How can an antibody grip a helical surface where a few nonpolar side chains lie among acidic and basic ones? That was the problem posed by this site on antibiotic biosynthesis monooxygenase from Gammaproteobacteria: covering nonpolar surface is favorable, but polar groups stripped of water need new partners.

Target sequence: MAKVVLKGHIIIPKTNRQVILDELKKHIDLTRQESGCLIFQITQDNSDADKFWVYEEFVNKEAFDLHQARVHLSDWGRVSCGVQRYYEPLIVVD

Starting antibody Fv: VH: QVQLVQSGAEVKKPGASVKVSCKAFGYNFTDGLIHWVRQAPGQGLEWVGWILPSSGLARYAQKFQGRVTMTRDTSISTAYMELSRLRSDDTAVYYCARNDRRSRIAFPSWGQGTMVTVSS VL: DIQMTQSPSSVSASVGDRVTIACQASQYGSNNLNWYQQRPGKAPQLLIYAASTLHSGVPSRFSGSGSGTDFTLTINSLQPEDFATYYCQQLDDLRFTFGGGTKLEIK

All structures and binding changes here were computed, and none was measured. Numbering runs sequentially along each chain. Binder residues are marked VH or VL, and unmarked residues belong to the target. Each mutant was built on the best design so far, the working design, and compared with it.

## VH Ser55Tyr

VH Ser55, in CDR-H2, rested against Asp65. With tyrosine there, binding was predicted to be far looser. No reliable bound structure emerged, so crowding by the ring was only a possible explanation.

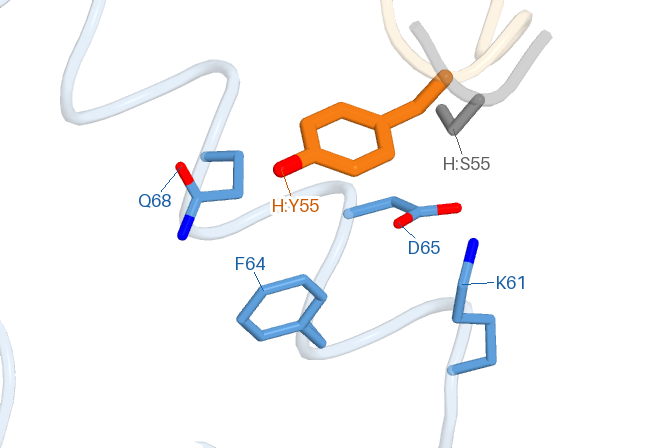
VH Ser55Tyr near Lys61, Phe64, Asp65 and Gln68, with the old side chain gray, the new one orange and target residues blue. Here and below, any dashes link polar atoms that lie close in one sampled model; the description keeps to bonds found in a majority of the models.

## VH Ser55Arg + VH Arg101Glu

VH Ser55 touched Asp65, while VH Arg101, in CDR-H3, lay against Cys81 near the similarly charged Arg85. Predicted binding decreased. VH Arg55 formed a salt bridge with Asp65 but approached the positive Lys61, and VH Glu101 made no lasting contact. VH Arg104 also traded its salt bridge with Asp75 for backbone hydrogen bonds. These losses may have outweighed the new charge pair.

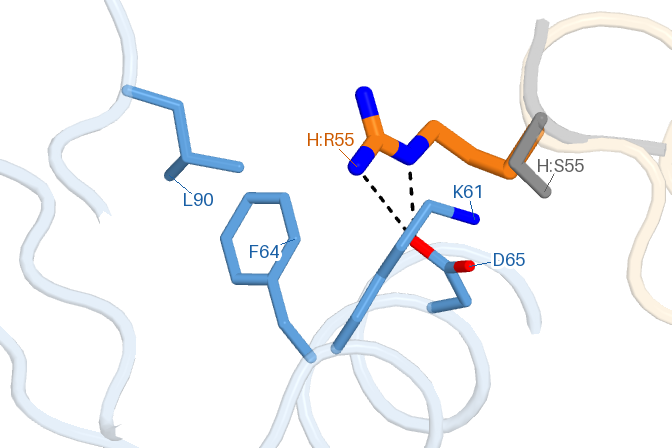
VH Ser55Arg with Lys61, Phe64 and Asp65.

## VH Asp31Thr + VH Ser55Lys

VH Asp31, in CDR-H1, grazed His72, and VH Ser55 met Asp65. This mutant was modelled as a much weaker binder and could not be placed with confidence. Neither swap was isolated, but the accumulating losses suggested that VH position 55 disfavored large side chains.

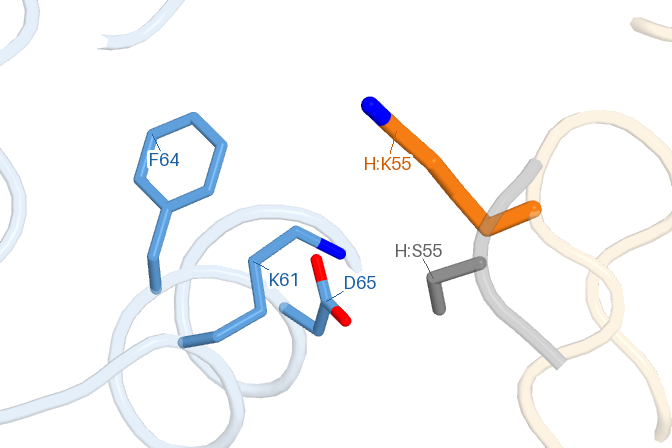
VH Ser55Lys with Lys61, Phe64 and Asp65.

## VH Pro108Ala

VH Pro108, in CDR-H3, had no stable contact with the target. Alanine left predicted binding on par with the working design and was not kept. It made no contact either, suggesting that the ring mattered little here.

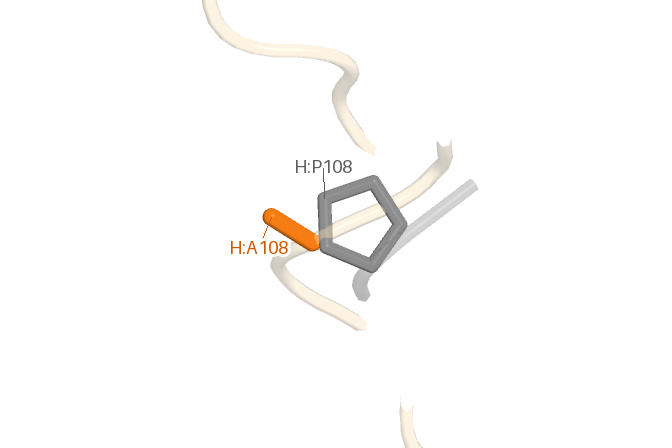
VH Pro108Ala, with no target residue close enough to draw.

## VH Thr30Asn

VH Thr30, in CDR-H1, only brushed His72. Computed binding was essentially unchanged. Asparagine was equally peripheral, and a new contact between VH Leu52 and Asp65 brought no evident benefit, so threonine stayed.

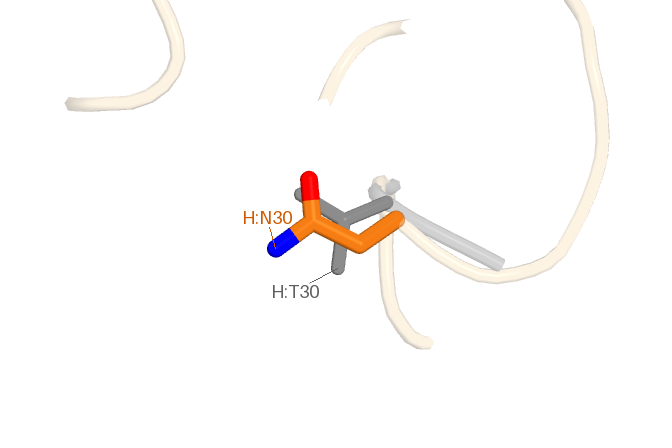
VH Thr30Asn, with no target residue in range.

## VH Ser54Glu + VH Arg104Asn

VH Ser54, in CDR-H2, had no steady partner. VH Arg104, in CDR-H3, formed a salt bridge with Asp75 but sat near the positive Arg78. The mutant was predicted to be a stronger binder and became the working design.

VH Glu54 hydrogen-bonded to His72, and VH Ser55 gained a hydrogen bond to Asp65. VH Asn104 hydrogen-bonded to Asp75 while lying against Arg78. A neutral amide plausibly suited these opposite charges by engaging one without repelling the other, though either swap could have driven the gain.

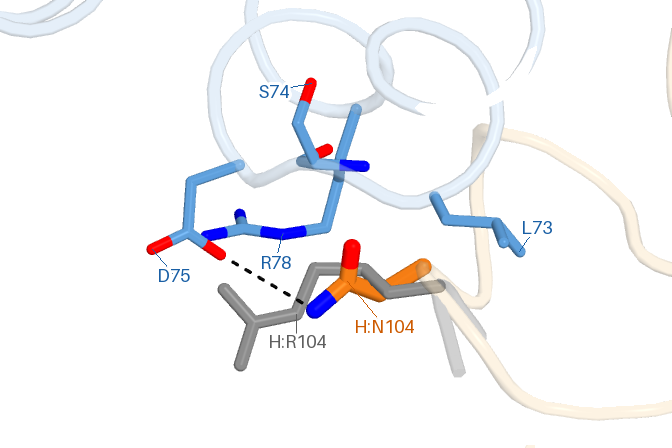
VH Arg104Asn with Leu73, Ser74, Asp75 and Arg78.

## VH Trp50Tyr + VH Ile105Leu

VH Trp50, in CDR-H2, covered Ala69, and VH Ile105, in CDR-H3, leaned on Leu73. Binding was expected to be far looser after these swaps. No trustworthy complex was available to explain why, although the smaller ring may have covered Ala69 less well.

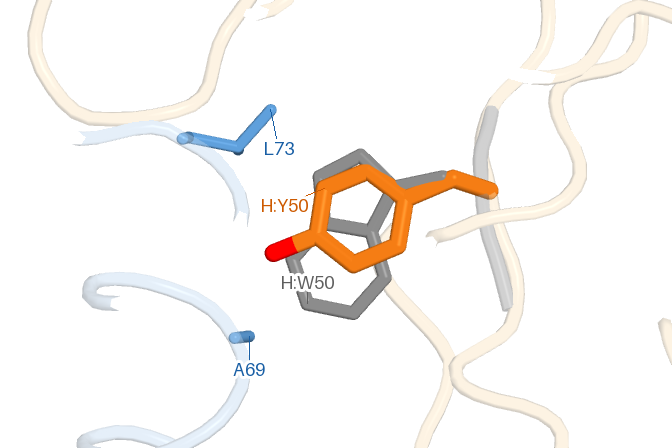
VH Trp50Tyr laid onto the earlier design's pose, with Ala69 and Leu73.

## VH Leu52Phe

VH Leu52, in CDR-H2, sat against Asp65. The prediction showed no real change in binding, and leucine was retained. Phenylalanine reached Gln68, Ala69 and His72, but the hydrogen bonds from VH Glu54 and VH Ser55 disappeared. Broader packing and lost polar contacts apparently cancelled out.

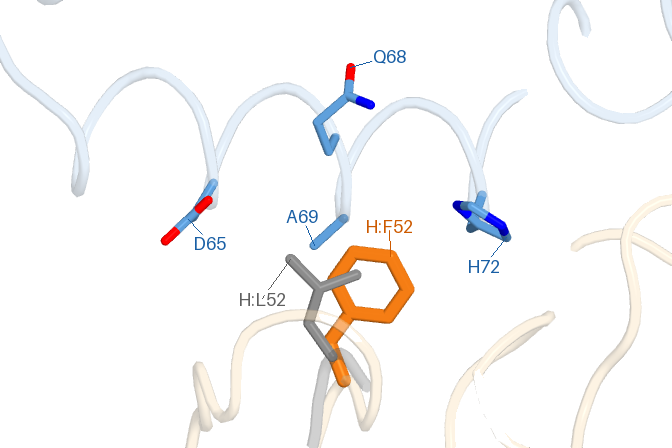
VH Leu52Phe with Asp65, Gln68, Ala69 and His72.

## VH Arg101Tyr + VL Leu91Ser

VH Arg101 now touched Gly77, still near Arg85, while VL Leu91, in CDR-L3, skimmed Leu73. The pair gave a weaker predicted binder. VH Tyr101 lay against Gly77 and Arg78, but VL Ser91 lost touch with the target. Reduced nonpolar cover for Leu73 may have cost more than relieving the charge repulsion gained.

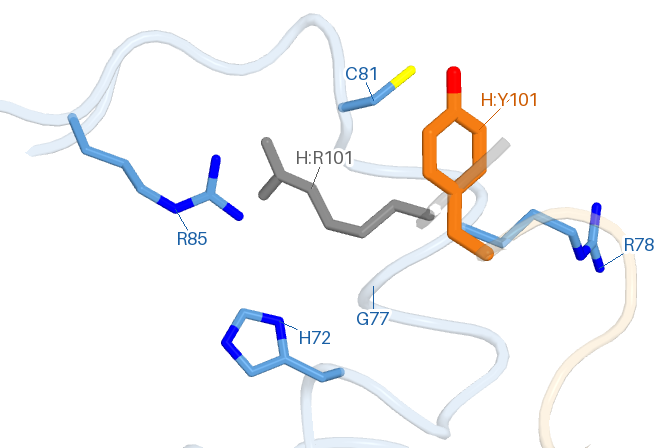
VH Arg101Tyr with Gly77, Arg78 and Arg85.

## VH Arg101Pro + VL Asp93Gly

VH Arg101 lay on Gly77 near Arg85, and VL Asp93, in CDR-L3, had no lasting target contact. Modelled binding was tighter, and both swaps were carried forward. VH Pro101 lightly touched Gly77, Arg78 and Cys81, while VL Gly93 remained out of contact. Proline may have helped by removing a repelled charge and stiffening the loop, but its share could not be separated from glycine's.

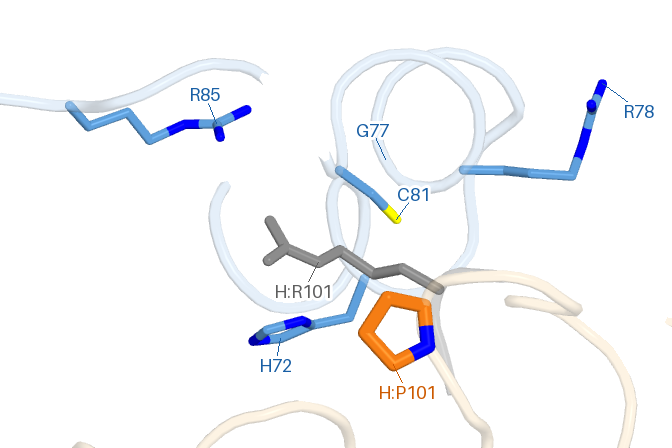
VH Arg101Pro with Gly77, Arg78, Cys81 and Arg85.

## VH Gly32Ala

VH Gly32, in CDR-H1, made glancing contact with His72. Predicted binding fell with alanine. The glancing contact persisted, but neighboring VH Leu33 lost its packing against Ala69. The added methyl group perhaps disturbed a loop shape that glycine allowed.

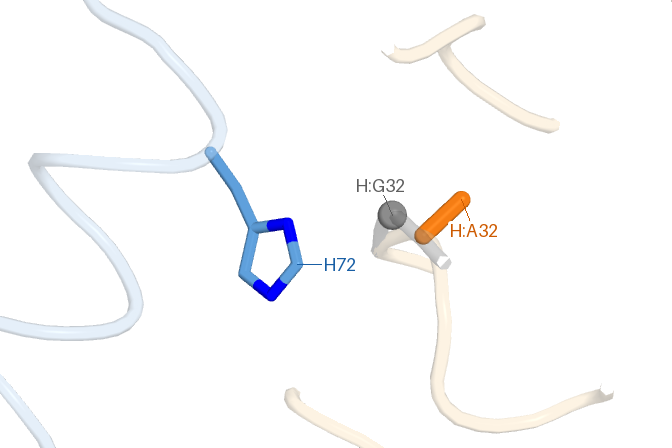
VH Gly32Ala with His72.

## VH Ile105Ser

VH Ile105 pressed against Leu73. The serine mutant was computed to be a stronger binder and became the working design. Serine only grazed Leu73, while VH Asn104 gained a hydrogen bond to Arg78 and lost one to the backbone of Ser74. The smaller residue probably let its neighbor settle into a better position.

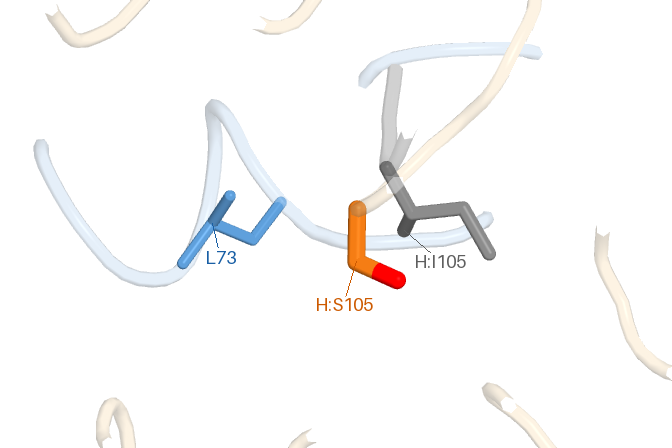
VH Ile105Ser with Leu73.

## VH Thr30Leu

VH Thr30 lay at the fringe of His72. With leucine, predicted binding was about level, and the swap was dropped. Leucine was just as marginal, although VH Ser105 settled against Leu73. Like asparagine earlier, it seemed too remote to matter.

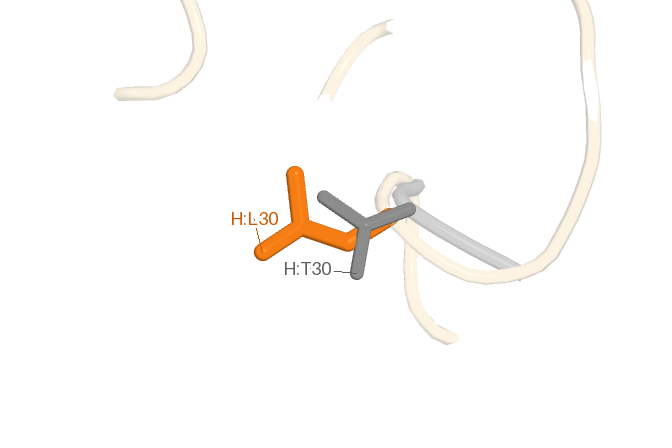
VH Thr30Leu, with no target residue near enough to show.

## VH Leu33Met + VH Leu52Trp

VH Leu33, in CDR-H1, spanned Ala69, His72 and Leu73, and VH Leu52 touched Asp65. Computed binding dropped sharply. Methionine kept the same partners, while tryptophan reached Gln68, Ala69 and His72. VH Glu54 and VH Ser55 lost their hydrogen bonds, and VH Asn99 switched from the backbone of His72 to its side chain. Phenylalanine had broken the same CDR-H2 bonds without penalty, so tryptophan's greater bulk or the methionine probably added a cost.

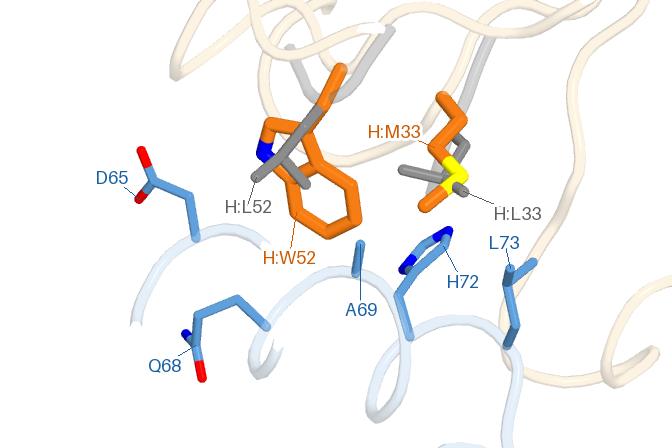
VH Leu33Met + VH Leu52Trp with Asp65, Gln68, Ala69, His72 and Leu73.

## VH Arg102Thr + VH Ser105Leu

In CDR-H3, VH Arg102 brushed Arg78 and VH Ser105 brushed Leu73. This mutant was predicted to bind more weakly. Threonine's contact stayed faint and leucine packed against Leu73, but VH Asn104 lost its hydrogen bonds to Asp75 and Arg78. This fitted the idea that bulk at VH position 105 hindered its neighbor, though threonine may have contributed.

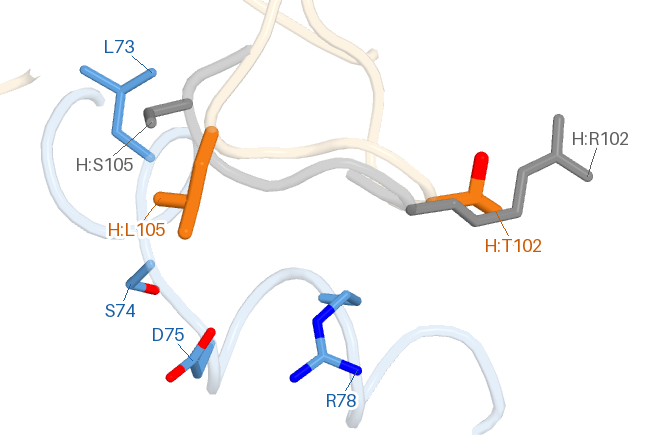
VH Arg102Thr + VH Ser105Leu with Leu73, Asp75 and Arg78.

## VH Asn99His + VH Pro101Arg

VH Asn99, in CDR-H3, hydrogen-bonded to the backbone of His72 and touched Leu73, while VH Pro101 skimmed Gly77, Arg78 and Cys81. Modelled binding was looser. Histidine preserved asparagine's contacts, but arginine again approached Arg85, and VH Leu33 slipped off Ala69 and His72. Renewed repulsion and lost packing were both plausible causes.

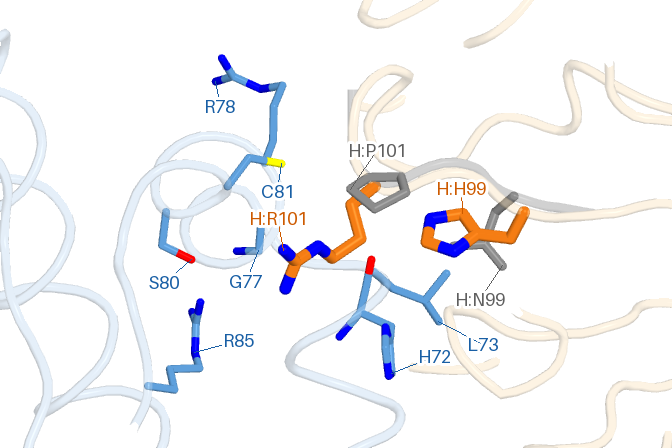
VH Asn99His + VH Pro101Arg with His72, Leu73, Gly77, Cys81 and Arg85.

## VH Ala106Gly

VH Ala106, in CDR-H3, made no consistent target contact. No appreciable binding change was predicted. Glycine also found no partner, so the methyl group seemed unimportant, and alanine stayed.

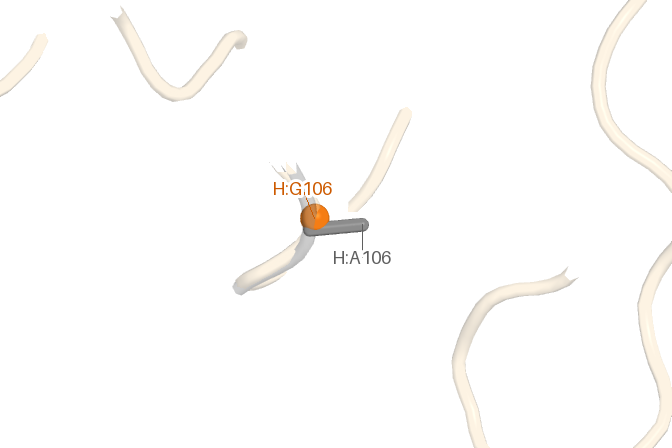
VH Ala106Gly, with no target residue within drawing range.

## VH Leu33Tyr + VH Leu52Phe

VH Leu33 covered Ala69, His72 and Leu73, and VH Leu52 met Asp65. The mutant was a far weaker binder in the prediction. Tyrosine hydrogen-bonded to His72 but left Leu73, and phenylalanine made no steady contact. The antibody shifted, gaining some VL contacts but losing the salt bridge from VH Arg59 to Glu62 and the bonds from VH Glu54 and VH Asn99 to His72. Phenylalanine alone had been neutral in an earlier design, so tyrosine or the combined bulk was the likelier cause.

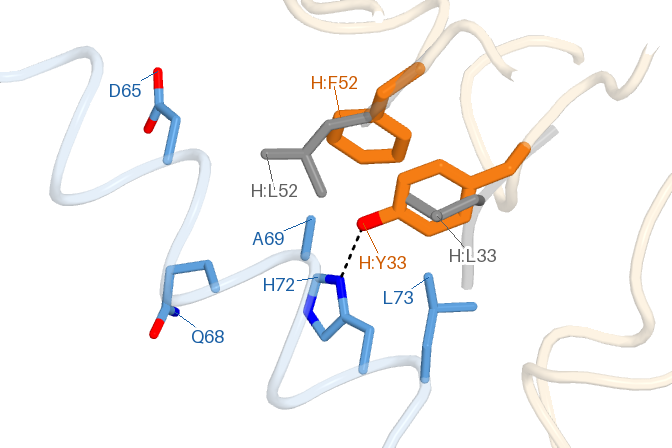
VH Leu33Tyr + VH Leu52Phe with Asp65, Ala69, His72 and Leu73.

## What the predictions favored

The best design combined VH Ser54Glu + VH Arg101Pro + VH Arg104Asn + VH Ile105Ser + VL Asp93Gly. It was predicted to bind far better than the start, with a confidently modelled interface.

Final sequence: VH: QVQLVQSGAEVKKPGASVKVSCKAFGYNFTDGLIHWVRQAPGQGLEWVGWILPESGLARYAQKFQGRVTMTRDTSISTAYMELSRLRSDDTAVYYCARNDPRSNSAFPSWGQGTMVTVSS VL: DIQMTQSPSSVSASVGDRVTIACQASQYGSNNLNWYQQRPGKAPQLLIYAASTLHSGVPSRFSGSGSGTDFTLTINSLQPEDFATYYCQQLDGLRFTFGGGTKLEIK

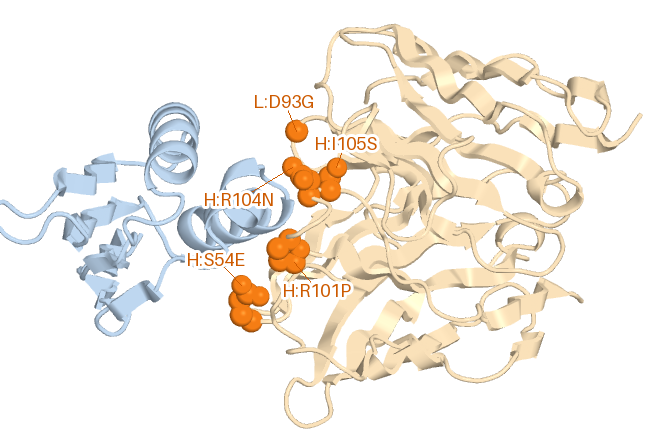
The final complex, with the target pale blue, the binder pale orange and changed side chains as orange spheres.

The predictions favored nonpolar cover for Ala69 and Leu73, supplied by VH Leu33, VH Trp50, VL Leu91 and VL Phe96 and flanked by VH Leu52, VH Leu57 and VL Leu94. Around that core they favored matched polar partners: VH Arg59 for Glu62, a small hydroxyl at VH Ser55 for Asp65, VH Glu54 and VH Asn99 for His72, and a neutral amide at VH Asn104 for Asp75 and Arg78.

They also preferred glycine at VH position 32 and serine at VH position 105. With less certainty, since most swaps came in pairs, they argued against positive charge near Arg78 and Arg85, bulk at VH position 55, and enlarging VH positions 33 and 52 together. Extra packing brought no predicted gain when it cost the surrounding hydrogen bonds.